The target is a tail fiber assembly protein from Erwiniaceae.

Target sequence: MITEDEILLDGDGLAKASGILTVFNYAPATGLYTGSTQEYLAHGVGIPAYSTTHAPPDNIQGKVSIFQDGNWLQVADHRGETVYLKTTGEAITVTSPGEYPSGTTLMKPETQFDKWGGERWITDKAAQLQALTDEAQNKRICVLLRPRVLHSHGRRSCYWTLFVLAQT

Starting minibinder sequence: MEELIKFIRRQMQYLNYRKREIQVMQEELLELLKENGIDDEELKKEIQRYFKRQQEVFKNIYMFLDKILKRLEQ

The two are predicted to dock like this:
Amino acid sequence: MITEDEILLDGDGLAKASGILTVFNYAPATGLYTGSTQEYLAHGVGIPAYSTTHAPPDNIQGKVSIFQDGNWLQVADHRGETVYLKTTGEAITVTSPGEYPSGTTLMKPETQFDKWGGERWITDKAAQLQALTDEAQNKRICVLLRPRVLHSHGRRSCYWTLFVLAQT
Amino acid sequence: MEELIKFIRRQMQYLNYRKREIQVMQEELLELLKENGIDDEELKKEIQRYFKRQQEVFKNIYMFLDKILKRLEQ
Repeated sequence: MITEDEILLDGDGLAKASGILTVFNYAPATGLYTGSTQEYLAHGVGIPAYSTTHAPPDNIQGKVSIFQDGNWLQVADHRGETVYLKTTGEAITVTSPGEYPSGTTLMKPETQFDKWGGERWITDKAAQLQALTDEAQNKRICVLLRPRVLHSHGRRSCYWTLFVLAQT
Repeated sequence: MEELIKFIRRQMQYLNYRKREIQVMQEELLELLKENGIDDEELKKEIQRYFKRQQEVFKNIYMFLDKILKRLEQ
């Protein structure tokens, strides 16, 4: 059978006749629109899972369509952008459509000692100074405690180094 | 007769559901490769070939059942 027009579904979503119908597919986890396909449906058979007969809205630059609760929603598409966790300063890449992940900022921290101050990163100078002081002390202690006598990979030598580091 | 036709339609609906599940599996696998920085074109092609073969198997079964269904519906 050759059809040039798409078939119709009945009130239960089943094909009224055998033929071709365009469906609009979405990802099960996110509802993200993944494209349309032409599906052959036998008489009395319904559309595939994770698809709908309702077309998503026309593309809008910077947005994508999400199928949720039987409807298409247009959400911002920030995927591929880098954001920073406010709690740690860690950079993450946005992988989901929609609003930026909560607890993130677009501002890159300048140092590892930056804390989020509500509107910008603020360097914790006390923590920065303490880390520099600890590093200087660790270098002095390790140099003073390292044995000068060569011996074949003794556990005592490793223990002294590890002990000093673990105490700091 | 009605029971047989109902059974065949149920199997065809199930095949449409499974076909979509397999397609989703392919899409998720390819996305996970991308997220993990795996840029191996040969692997991507092999995955695509494998899932294409599975889709053709589902299509062949579906169309055979449709042929039976059309013969039963006068």

Every structure and binding effect described here is predicted by computation rather than measured.

## Variant 1: L32E

What happens when L32E puts a charge in place of a leucine on the binder's first helix?

Prediction: Binding is essentially unchanged. Neither side chain makes lasting contact with the target, which probably explains the indifference. The starting sequence remains the working design.

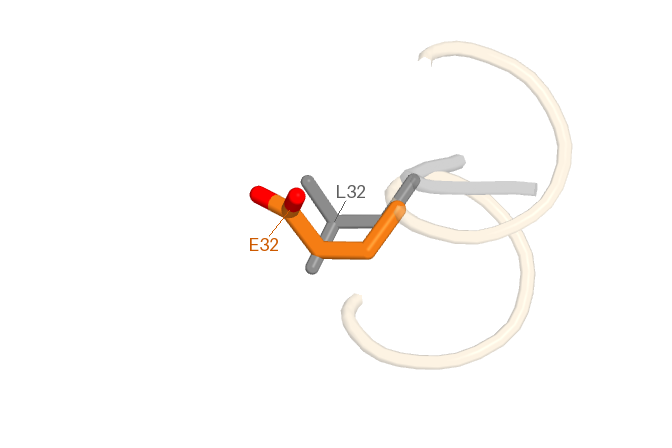
L32E, with the old side chain in gray and the new in orange; target residues, blue in other close-ups, are too distant to appear. Throughout, dashed lines are the polar contacts of just the one model drawn; the text goes by what most predictions agree on, which may be fewer bonds.

## Variant 2: Y62H

Can a smaller ring, Y62H, serve on the binder's second helix?

Prediction: The calculation disfavors it. Y62 rests against target Y40 and hydrogen-bonds to the backbone of target Y40 and A42. Histidine cannot be placed reliably, but it may be too short to make those bonds. Y62 stays.

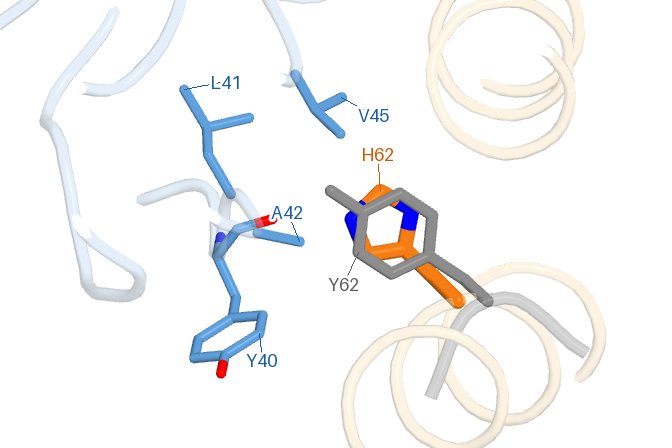
Y62H beside target Y40, L41, A42 and V45.

## Variant 3: V24I

Does a slightly larger side chain on the first helix, V24I, make a difference?

Prediction: Binding stays about the same. Valine and isoleucine both lie against target P28 and Y50, so the extra carbon finds no new partner. V24 is retained.

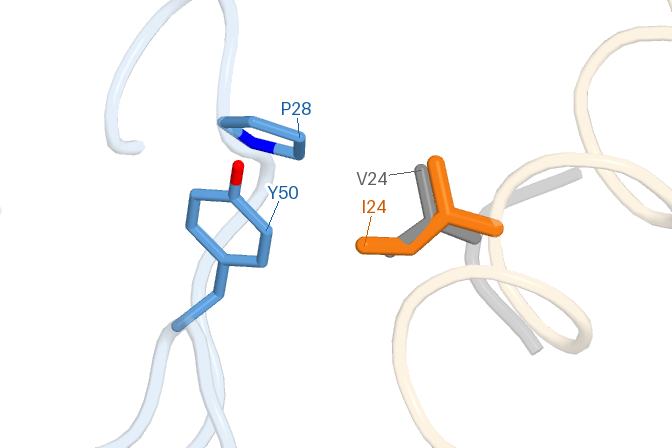
V24I with target P28 and Y50.

## Variant 4: E35K

What does reversing a charge late in the first helix, E35K, do?

Prediction: The calculation shows no real preference. E35 only grazes target T95, and lysine has no steady partner, suggesting that this position lies at the margin of the interface. The mutation is not kept.

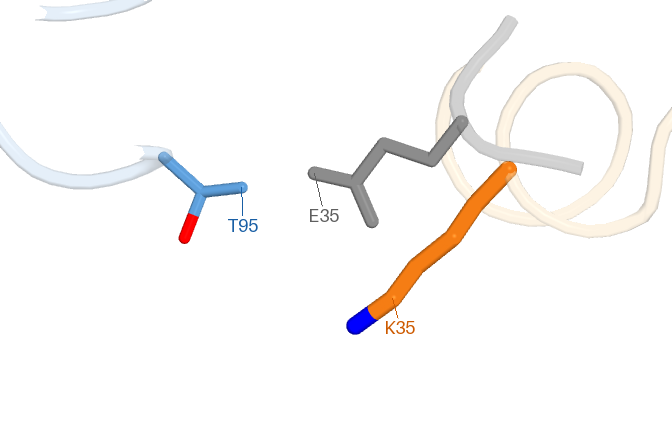
E35K near target T95.

## Variant 5: K19Y

How does K19Y fare, trading a positive charge on the first helix for an aromatic ring?

Prediction: Binding is reduced. K19 forms a salt bridge with target E39. The tyrosine's position is uncertain, but a neutral ring cannot supply that charge pairing, a likely reason for the loss. K19 remains.

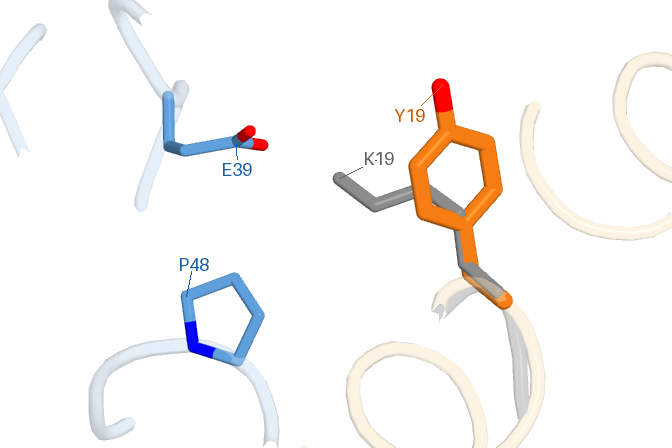
K19Y with target E39 and P48.

## Variant 6: R20Y+M63I

What follows from changing both helices at once with R20Y+M63I?

Prediction: The pair is strongly disfavored. On the first helix, R20 lies against target N25, A49 and Y50 and hydrogen-bonds to the target backbone at Y26, A49 and Y50. On the second, M63 touches target Y40. Neither replacement has a dependable modelled position. Losing the arginine's bonds is a plausible cause, though this variant cannot separate the mutations. Both are dropped.

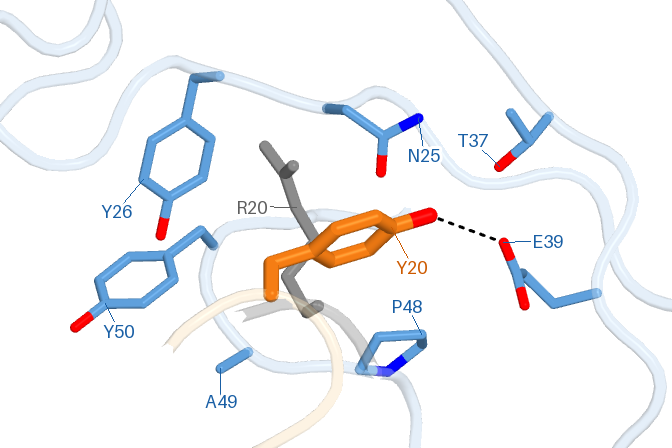
R20Y among target residues including N25, Y26, A49 and Y50.

## Variant 7: Y17M+R20D

Does the first helix accept a methionine and an aspartate, Y17M+R20D?

Prediction: Binding is greatly reduced. Y17 normally leans on target A49, next to the backbone that R20 engages, and the placement of both new residues is unclear. Aspartate is short and cannot donate hydrogen bonds as arginine does, which could explain the result, but Y17M may contribute. Neither is adopted.

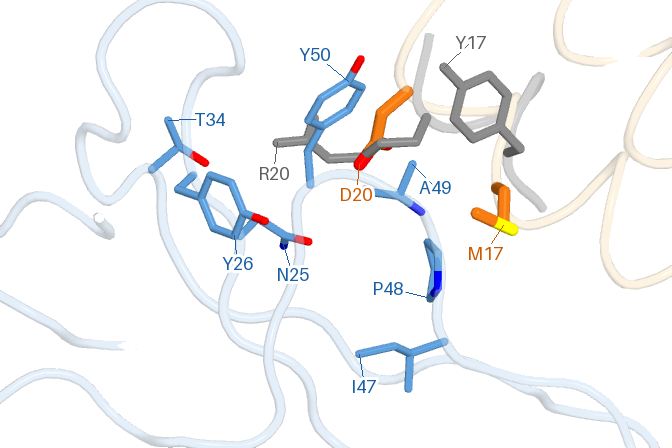
Y17M+R20D with nearby target residues including N25, Y26, A49 and Y50.

## Variant 8: Y17F

What if Y17F removes only the tyrosine's hydroxyl?

Prediction: Binding is about unchanged. Phenylalanine keeps the contact with target A49, so the hydroxyl appears to add little. The working design keeps Y17.

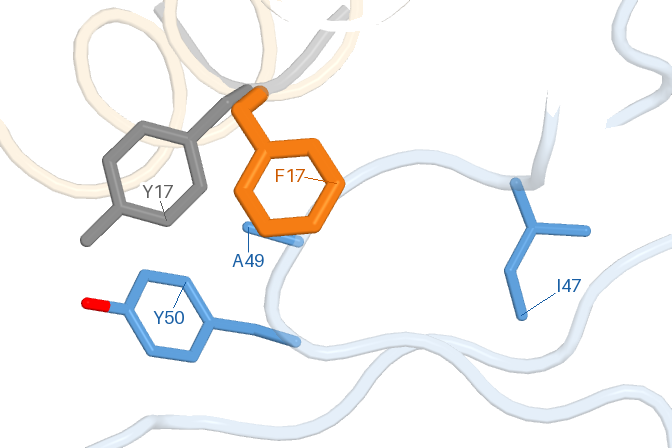
Y17F beside target I47, A49 and Y50.

## Variant 9: N16A

What comes of trimming a polar side chain in the middle of the first helix with N16A?

Prediction: Binding is improved. N16 hydrogen-bonds to the backbone of target G46 and sits against target P48, whereas alanine only brushes that proline. Elsewhere, binder Y17 and R20 gain contact with target P48, and binder Y62 settles against target A42 while losing its bond to the target Y40 backbone. The smaller residue may let its neighbors fit more closely, outweighing the lost hydrogen bonds. N16A enters the working design.

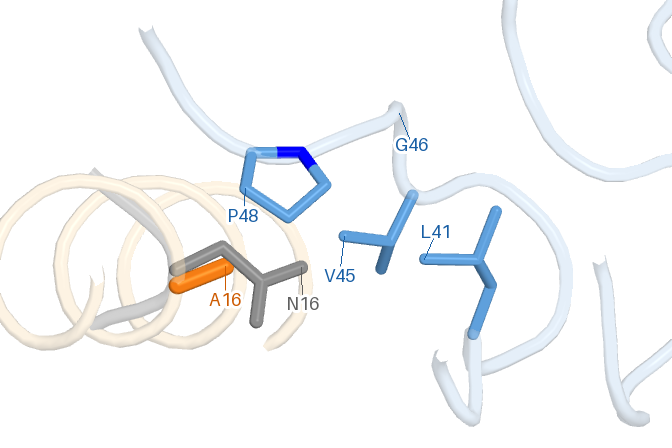
N16A with target L41, V45, G46 and P48.

## Variant 10: Y62D

With A16 in place, how does an acid on the second helix, Y62D, perform?

Prediction: The calculation strongly disfavors it. Y62 now nestles against target Y40, A42 and V45 and bonds to the A42 backbone. Aspartate has no well-defined position. Together with Y62H, this suggests that the site needs tyrosine's reach and broad ring surface. Y62 stays.

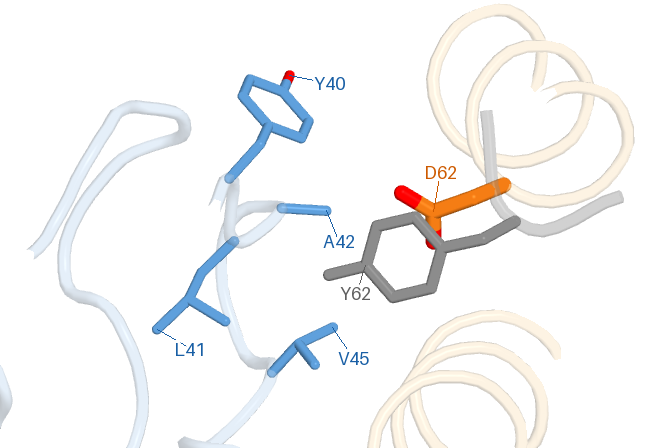
Y62D near target Y40, L41, A42 and V45.

## Variant 11: M12L

Does it matter when M12L exchanges one nonpolar side chain for another on the first helix?

Prediction: The exchange is expected to improve binding. M12 touches target A42 and V45, while leucine touches only V45, and binder R20 loses its bond to the target Y50 backbone. These contacts do not explain the gain, although leucine's lower flexibility might help. M12L joins N16A in the working design.

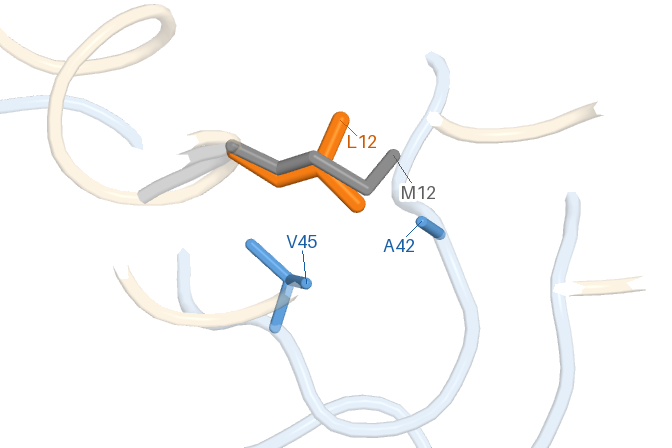
M12L with target A42 and V45.

## Variant 12: Q13E

Can the first helix take Q13E, which keeps a similar shape but adds a negative charge?

Prediction: Binding is sharply reduced. Q13 lies along target V45 and G46 and hydrogen-bonds to the backbone of target G46 and I47. Where glutamate would sit is uncertain. It lacks glutamine's hydrogen-bond donor and is costly to shield from water, and either could account for the loss. Q13 is kept.

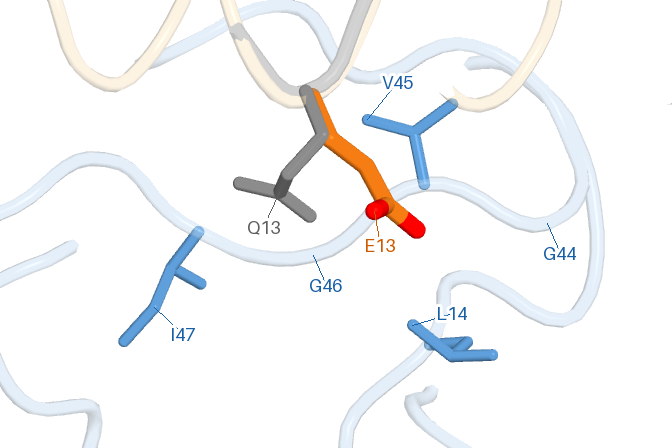
Q13E, laid onto the earlier design's pose, with target L14, G44, V45, G46 and I47.

## Variant 13: R20Y

What does R20Y do on its own?

Prediction: It is calculated to impair binding severely. R20 runs along target N25, P48, A49 and Y50 and bonds to the target backbone at Y26 and A49. Tyrosine finds no reliable placement. In this background, replacing the arginine is enough for a large loss, probably because tyrosine cannot reproduce its spread of hydrogen-bond donors. R20 remains.

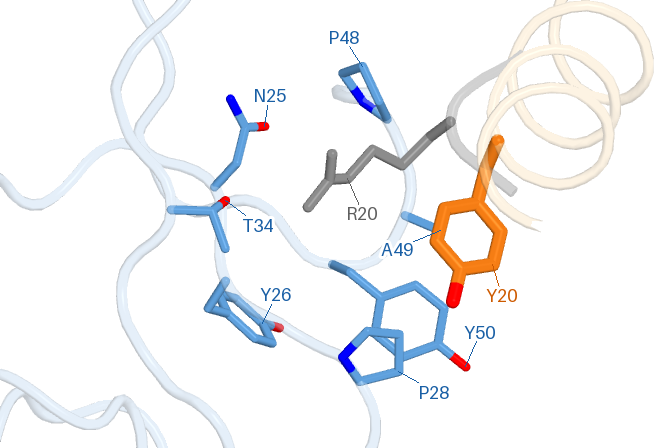
R20Y with target residues including N25, Y26, P48, A49 and Y50.

## Variant 14: R20W+E21D

How about a larger ring beside a shorter acid, R20W+E21D?

Prediction: This pair is heavily disfavored. Tryptophan reaches target P28 and Y50 but makes none of arginine's backbone bonds. D21 loses the light touch that E21 has on target Y50, and binder V24 loses contact with target P28. Ring contact seems a poor substitute for those bonds, though the share due to E21D is unknown. Neither mutation is carried forward.

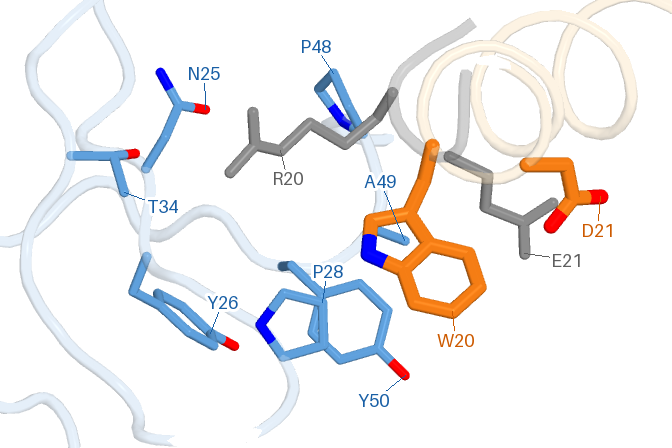
R20W+E21D near target residues including Y26, P28, A49 and Y50.

## Variant 15: V24I

Does V24I behave differently now that the binder carries L12 and A16?

Prediction: Binding is again about unchanged. Valine here contacts target P28, and isoleucine extends to target Y50 as well. The added contact brings no clear predicted benefit, so V24 stays.

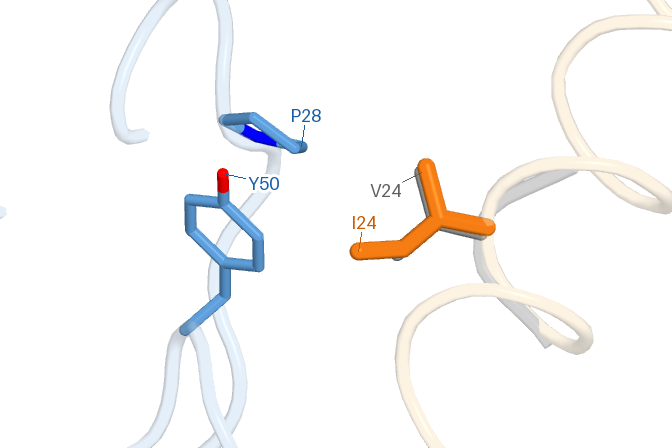
V24I beside target P28 and Y50.

## Variant 16: D66S

What is the effect of a smaller, neutral residue on the second helix, D66S?

Prediction: Binding is reduced. D66 hydrogen-bonds to target Y40 and fits against both it and target A42. Serine only skims them and appears too short to keep the bond. D66 is retained.

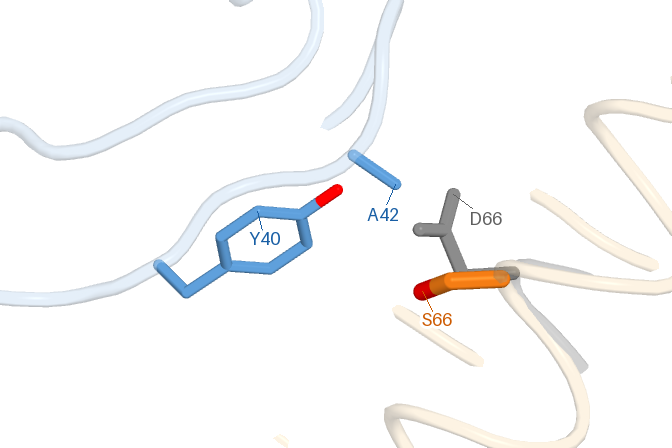
D66S with target Y40 and A42.

## Variant 17: Y17D+K59F

What happens when Y17D+K59F removes a ring from the first helix and adds one to the second?

Prediction: The calculation favors the pair. Y17 contacts target P48 and A49; aspartate gives up the former, keeps the latter and adds a hydrogen bond to the A49 backbone. K59 has no steady target partner, while phenylalanine lightly touches target Y40. The new bond, the new ring or both could be responsible, since neither mutation is tested alone. Both enter the working design.

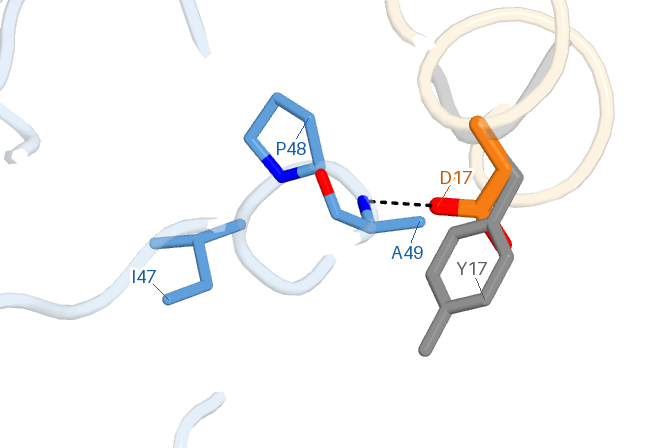
Y17D with target I47, P48 and A49.

## The resulting design

The best design overall carries M12L+N16A+Y17D+K59F. Its predicted binding is greatly improved over the start, and its interface is modelled with confidence.

Final sequence: MEELIKFIRRQLQYLADRKREIQVMQEELLELLKENGIDDEELKKEIQRYFKRQQEVFFNIYMFLDKILKRLEQ

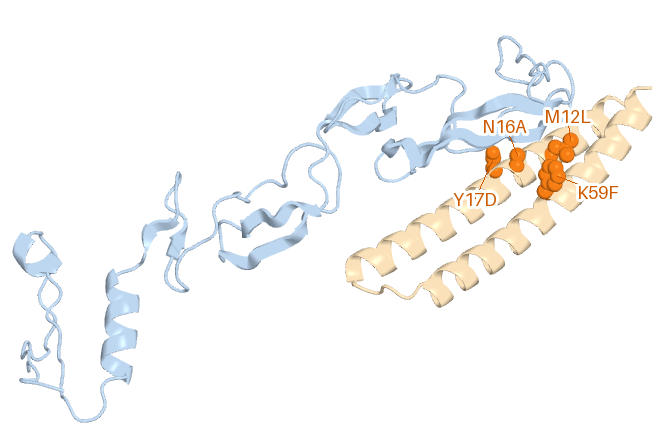
The final complex, with the target in pale blue, the binder in pale orange and the side chains that differ from the start as orange spheres.

## What this target wants

The predictions favor a binder that hydrogen-bonds to the backbone of the target loop from A42 to Y50. Glutamine at binder position 13, arginine at 20 and tyrosine at 62 do this, and every variant replacing one of them is disfavored. The calculations also prefer lysine at 19, paired with target E39, and aspartate at 66, bonded to target Y40. Binder R9 and E73 bond to target H43, and binder K70 to target Y40, but their importance is untested.

Around this polar framework, the predictions favor leucine at 12 against target V45, a small alanine at 16 against target P48, and aspartate at 17 together with phenylalanine at 59. The mutations tried at 24, 32 and 35 make little difference. The changes to avoid, on these predictions, are an acid at 13, aromatic rings at 19 or 20, probably an acid at 20, and shorter side chains at 62 or 66.